# Side-chain swaps in a nanobody against a Shouchella DUF3006 protein

The target is a DUF3006 domain-containing protein from Shouchella.

Target sequence: MMRFKAVVDRIEEDIATITIKDSDTEYEIRKSELPEGSQEGHWLLVEISDGIVKGIEKDLQETEAAKMRIQEKRAKLNTGNKSKFKK

Starting nanobody, numbered sequentially along the chain: QVQLVESGGGLVQAGGSLRLSCTASGRSISRYAVAWFRQAPGKERDRVSAINPSGDSTWYHDSVKGRFTISRDNAKNTVYLQMNSLKPEDTAVYYCAAGQIDPDGENDNALYWGQGTQVTVSS

Co-folded model of the target and the binder:
């Protein structure tokens, strides 16, 4: 049984799609299997055995880290971050 | 989205055999665990057999062990249930389901279901 970081990619009705960190691998699970309060963009720690998601926990640490990366990216865009080459 | 279509049901005498097929379209069935369920009139739907995505782990309800065999063929995008030594109590509508189905028994989180195929075993 292996543990992976994953992000909630989308939630459509009763099916959630999660994507494994640094991978194109997706799993579909029931929305009710997500930890309470999970939303798109939230990170999870998942246990996977032979293509089957066996356990799901919130990954609050990775969720906060991802939030910080988005804030840093927005700050760079707002300062007019231009390439000197294109000037 | 995956659509599942069952086939291979019918009327058979006790002791006979049938092979059910569950064919997927839209996506490869190899991404999912698959289970066969059955439901007789007035009864709850029960899991009969399951197979993991790789095909190397299977599960059978005690009532069908030694008689039924689940298998998968990725080239045909199909999962099979070979049913031998059929008994009248095997009479039911048989459904295939795909999703997060744990062959070892604790999670039956089927995401996609077929429409069902009738199996009738006469004495």

All structures and binding effects here are computed predictions, not experimental findings.

## Design 1: L111I

If L111I went into the binder's CDR3, would the predicted complex be more or less stable?

Result: Less stable. Isoleucine keeps the hydrophobic character but branches closer to the backbone. Neither version docks convincingly, so contacts cannot explain the drop. The starting nanobody remains the parent sequence, the best so far and the base for further swaps.

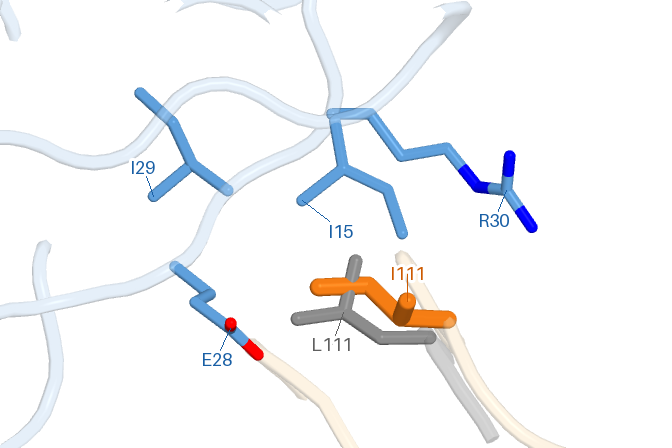
Binder swap L111I near target I15, E28, I29 and R30, with the old side chain gray, the new one orange and target residues blue. In every panel, a dashed line is a polar contact in that particular model; the text counts only contacts that most of the models share.

## Design 2: Y32D+S54K+A110D

What does Y32D+S54K+A110D do to the modelled strength of the complex?

Result: Weakens it. Each CDR gains a charge, and CDR1 loses an aromatic ring. The binding position stays uncertain, and no single swap can be blamed.

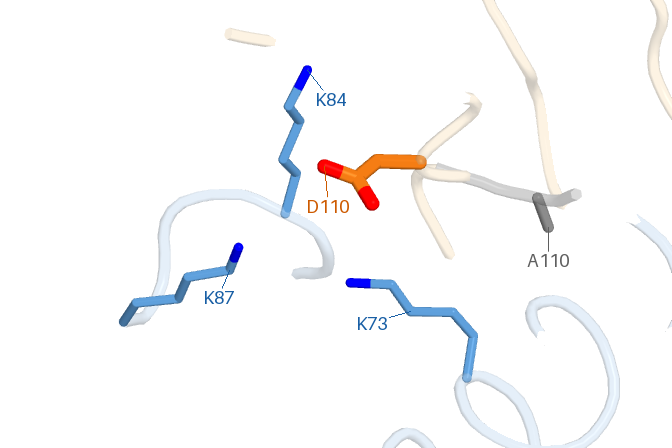
A110D near target K73, K84 and K87, with the old binder laid onto the new pose.

## Design 3: R27N+D104E+Y112R

Would R27N+D104E+Y112R be expected to make this nanobody worse or better at binding?

Result: Worse. CDR1 gives up a positive charge, while CDR3 lengthens an acid and trades a ring for arginine. There are no trustworthy contacts to interpret, and the swaps are dropped.

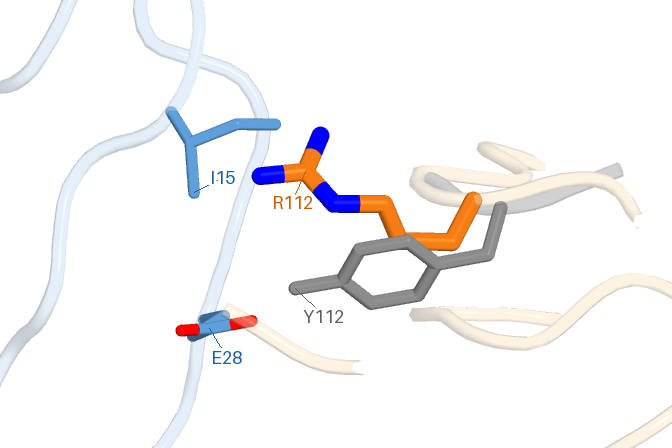
Y112R near target I15 and E28.

## Design 4: A110M

With A110M in CDR3, would the computed complex be more or less stable?

Result: Less stable. A methyl group becomes a long, flexible hydrophobic chain, but the binder still has no well-defined place on the target, so the cause is unclear.

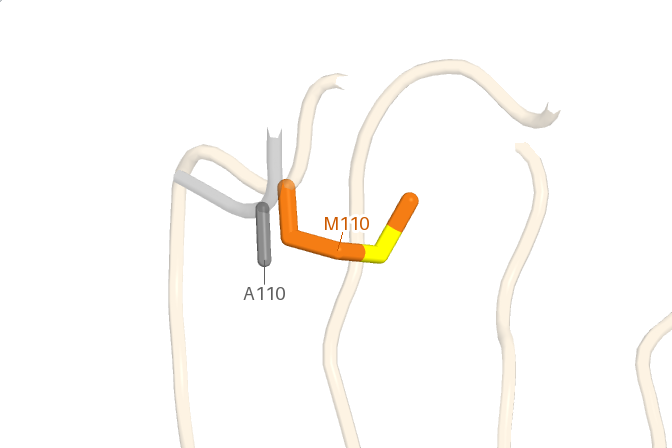
A110M, with no target residue close enough to draw.

## Design 5: L111S

How does L111S affect the predicted strength of the complex?

Result: Weakens it. This CDR3 position goes from hydrophobic to small and polar. With docking still unresolved, the loss cannot be traced to a contact.

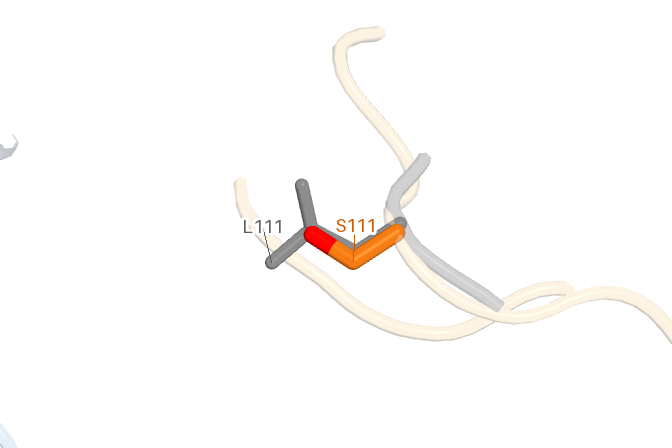
L111S with the old binder laid onto the new pose and no target residue close enough to draw.

## Design 6: Y112I

Hypothetically, would Y112I make the binder worse or better at binding in the model?

Result: Worse. Isoleucine removes both ring and hydroxyl from this CDR3 position, though no reliable structure shows whether either matters here. The parent sequence is still the starting one.

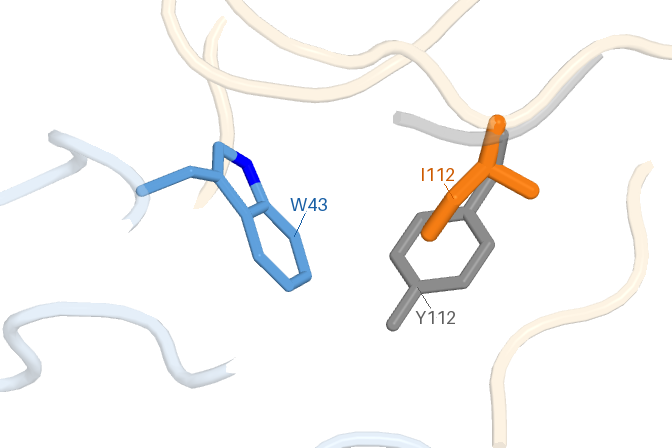
Y112I near target W43, with the old binder laid onto the new pose.

## Design 7: N52S

If N52S went into CDR2, would the predicted complex be more or less stable?

Result: More stable. A credible binding arrangement emerges, in which binder S52 hydrogen-bonds to D50 in a target loop. Serine is shorter than asparagine, which may let CDR2 approach this acid and offer it a hydroxyl. This design becomes the parent sequence.

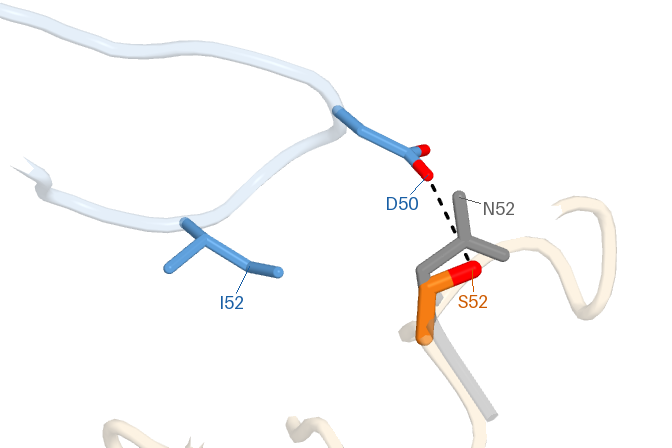
N52S near target D50 and I52.

## Design 8: D102E

What does D102E do to the computed strength of the complex?

Result: Weakens it. In CDR3, D102 rests against K54 on a target strand and forms a salt bridge with it. Glutamate keeps the charge but only grazes target I52 and K54. Its extra carbon probably misplaces the carboxylate, so aspartate stays.

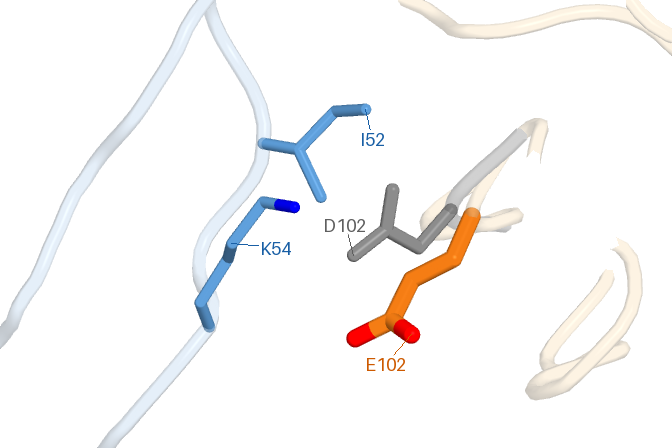
D102E near target I52 and K54.

## Design 9: S52N+S54R+Y112L

Would S52N+S54R+Y112L be expected to make binding worse or better?

Result: Much worse, with no dependable docking left. In the parent sequence, CDR2's S52 and S54 hydrogen-bond to target D50, while CDR3's Y112 lies against target I15 and hydrogen-bonds to E28. All these hydroxyls go. Undoing N52S may contribute, but the effects cannot be separated, and the set is discarded.

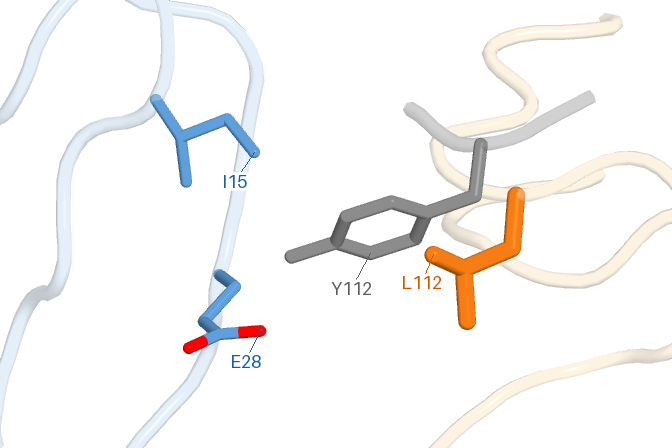
Y112L near target I15 and E28.

## Design 10: A110M

If A110M joined the current parent sequence, would the modelled complex be more or less stable?

Result: Far less stable. Binder A110 hydrogen-bonds through its backbone to target R30. Methionine could do likewise, yet the binder's placement becomes uncertain. That contact does not explain the loss, and the swap is not kept.

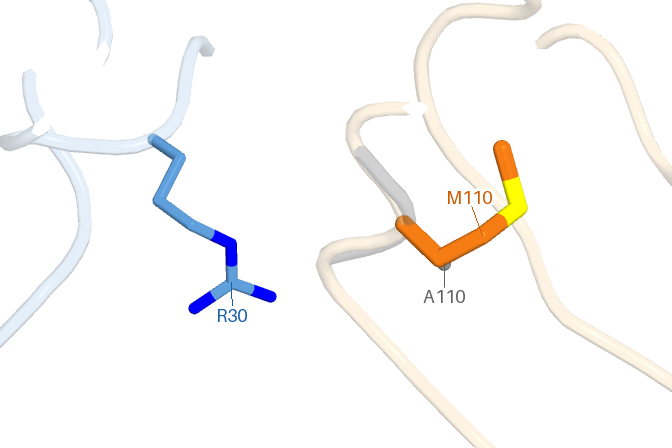
A110M near target R30, with the variant laid onto the earlier design's pose.

## Design 11: I101M+D108K+A110M

What does I101M+D108K+A110M, all within CDR3, do to the predicted strength of the complex?

Result: Strengthens it, giving a new parent sequence. Binder I101 only brushes target I52, whereas M101 nestles against I29, V53 and I56 on the strands and E33 on a helix. A flexible, unbranched chain plausibly reaches this largely hydrophobic patch more easily. Binder position 108 has no lasting target contact before or after, and M110 keeps the backbone bond to R30.

Elsewhere, binder A33 now meets target I52. Binder Q100 shifts from target I29 to Y27 and now bonds to the backbone of V53 through its own backbone. Binder R27 is no longer close to the like-charged target R10.

M101 is a tempting explanation, but no design isolates it. A110M, unfavorable alone, is evidently tolerated in this company.

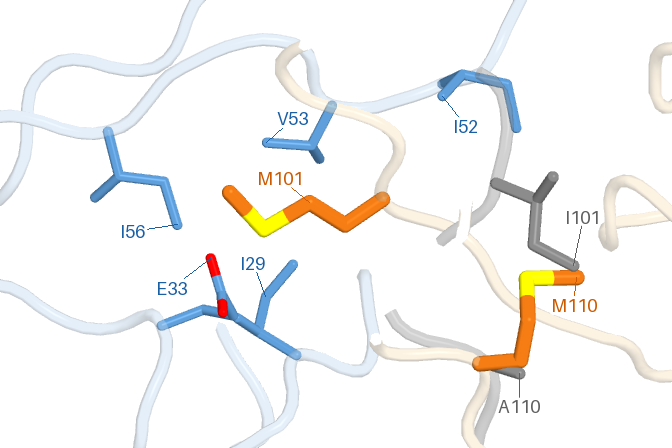
I101M and A110M near target I29, E33, I52, V53 and I56, with the old binder laid onto the new pose.

## Design 12: Q100K

Would Q100K make this binder worse or better at binding, as modelled?

Result: Much worse. In CDR3, Q100 leans on target Y27, hydrogen-bonds to the backbone of E28 and pairs backbone to backbone with V53. With lysine, no convincing arrangement remains. Glutamine's neutral amide can both donate and accept hydrogen bonds, and probably suits these strands better than a charged donor. Q100 stays.

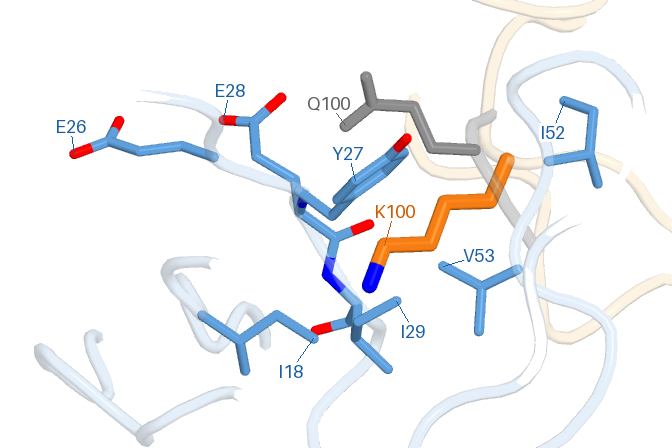
Q100K near target Y27, E28, I29 and V53, with the variant laid onto the earlier design's pose.

## Design 13: L111I

If L111I went into the current parent sequence, would the predicted complex be more or less stable?

Result: About equally stable. Binder L111 sits against target I15, E28 and R30. Isoleucine keeps E28 and R30 but loses I15, while binder Y112 gains packing against E28. These changes may roughly cancel, and the parent sequence keeps leucine.

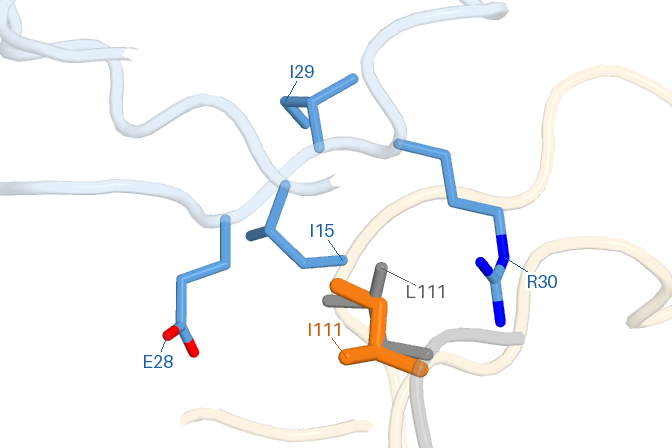
L111I near target I15, E28, I29 and R30.

## Design 14: Y32W

What does Y32W do to the expected strength of the complex?

Result: Weakens it greatly, leaving the docking unresolved. In CDR1, Y32 hydrogen-bonds to target E28. Tryptophan is bulkier and holds its donor in a different place, so it likely cannot stand in for tyrosine's hydroxyl. The swap is dropped.

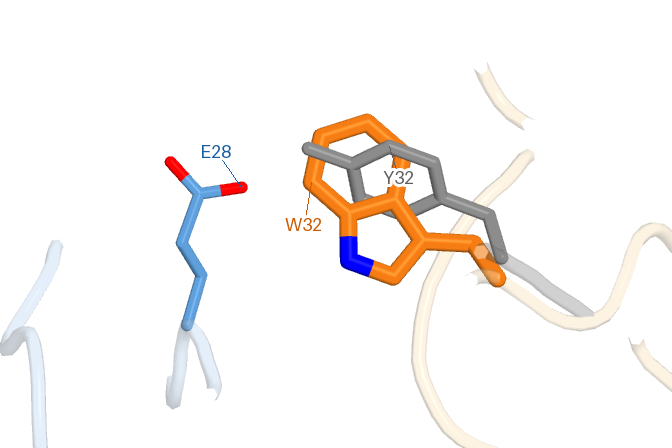
Y32W near target E28, with the variant laid onto the earlier design's pose.

## Design 15: S54Y+S57K+L111E

Would S54Y+S57K+L111E be predicted to make binding worse or better?

Result: Much worse, and the binder has no clear placement. In the parent sequence's CDR2, S54 only skims target D50, while S57 hydrogen-bonds to it. Larger residues could crowd that loop, and glutamate replacing binder L111 could repel target E28. Which matters most is unknown, and none is kept.

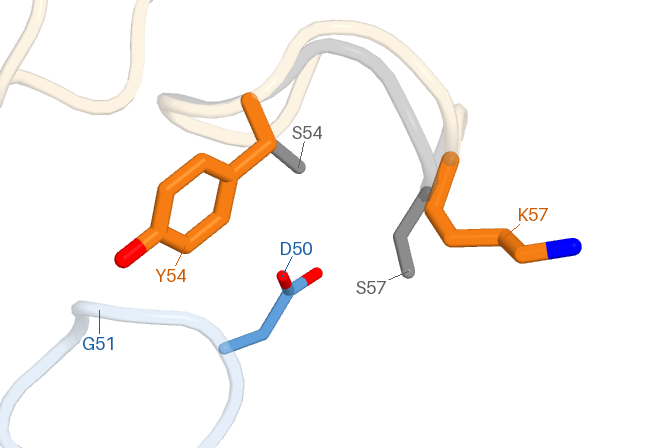
S54Y and S57K near target D50 and G51, with the variant laid onto the earlier design's pose.

## Design 16: A33L

With A33L in CDR1, would the computed complex be more or less stable?

Result: More stable. Both alanine and leucine touch target I52, but the larger hydrophobic side chain probably covers it more fully. The gain comes even though binder L111 loses its contact with target I15. This design becomes the parent sequence.

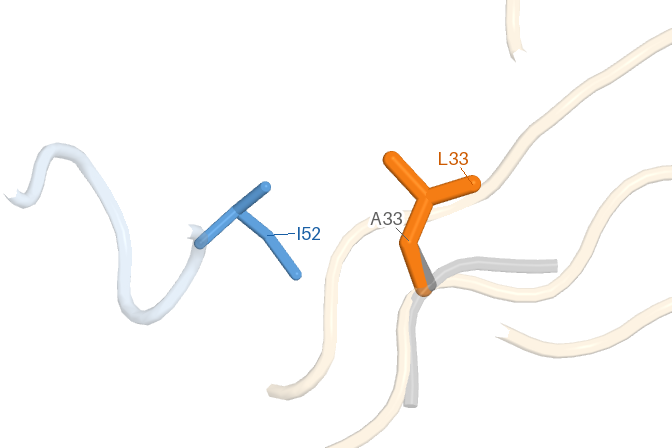
A33L beside target I52.

## Design 17: N109S

What does N109S do to the modelled strength of the complex?

Result: Nothing notable. In CDR3, asparagine and serine each hydrogen-bond to E33 on the target's helix, suggesting that either small neutral donor serves. The parent sequence retains N109.

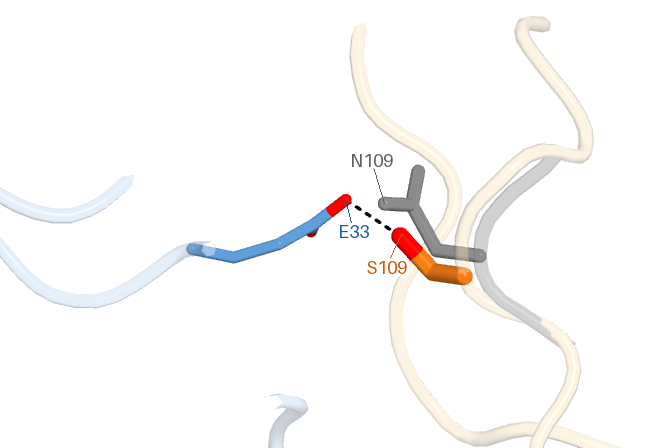
N109S beside target E33.

## Design 18: N109K

Hypothetically, would N109K make predicted binding worse or better?

Result: Worse, so it is dropped. Despite their opposite charges, lysine merely rests against target E33, and the hydrogen bond disappears. Binder E106 also comes close to E33, a likely repulsion, while binder D102 loses its backbone bond to target K54 and Y112 leaves I15. New hydrogen bonds from binder S54 to target D50 and from binder K108's backbone to R30 apparently do not compensate.

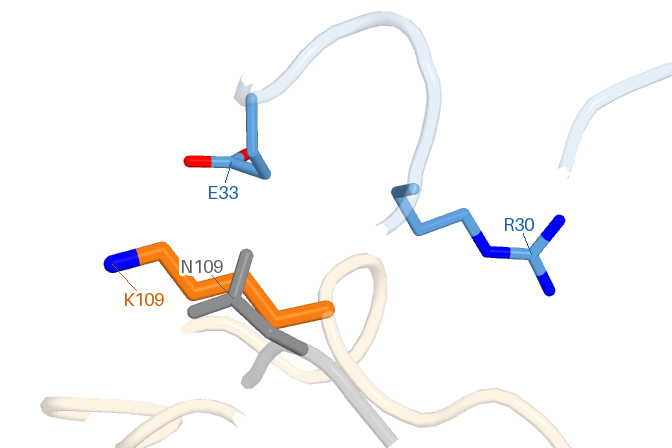
N109K near target R30 and E33.

## Design 19: Y32F+S57G+L111G

If Y32F+S57G+L111G went into the binder, would the predicted complex be more or less stable?

Result: Far less stable, with no reliable docking. The swaps remove the hydroxyls that bond to target E28 and D50, along with the leucine lying against E28 and R30. Glycines may also loosen the loops. Their separate effects are unknown, and the parent sequence stands.

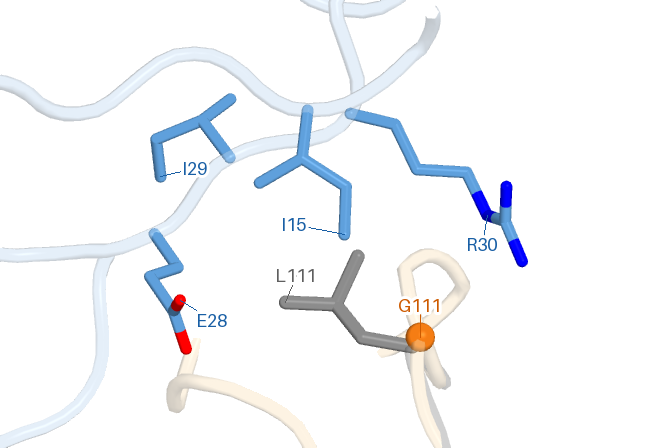
L111G near target I15, E28, I29 and R30, with the variant laid onto the earlier design's pose.

## What the target wants from a binder

The best overall is design 16, carrying A33L+N52S+I101M+D108K+A110M. It is predicted to bind far better than the starting nanobody, although confidence in its interface is only moderate.

Final sequence: QVQLVESGGGLVQAGGSLRLSCTASGRSISRYLVAWFRQAPGKERDRVSAISPSGDSTWYHDSVKGRFTISRDNAKNTVYLQMNSLKPEDTAVYYCAAGQMDPDGENKNMLYWGQGTQVTVSS

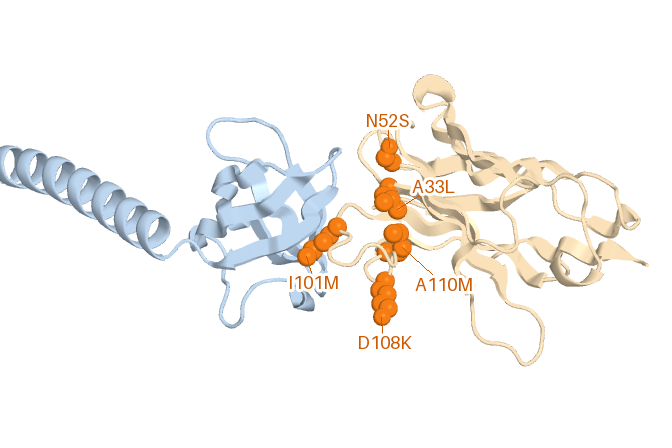
The whole final complex, with the target pale blue, the binder pale orange and side chains that differ from the start as orange spheres.

The predictions favor hydrophobic cover on the target's strands. Binder L33 and P53 meet target I52, and M101 reaches I29, V53 and I56, although its benefit is seen only in combination. At binder position 111, leucine or isoleucine fits against target E28 and R30 once the rest of the interface is in place.

They also favor well-placed polar groups. Target E28 takes hydrogen bonds from binder Y32 and Y112 and a salt bridge from R27. The D50 loop suits small hydroxyls in CDR2: serine at binder position 52 helps, though S57 supplies the bond in the final model. Target E33 accepts asparagine or serine at binder position 109. Backbone bonds tie binder Q100 and D102 to target V53, D102 to K54, M110 to R30 and R31 to E26, and the models prefer glutamine at 100 and the shorter acid at 102.

The swaps to avoid, by these predictions, are lysine at binder positions 100 or 109, tryptophan at 32, glutamate at 102, methionine at 110 without its companion swaps, and combinations that strip the hydroxyls facing target D50 and E28. A positive charge beside a target acid is no assured substitute for a neutral side chain that fits.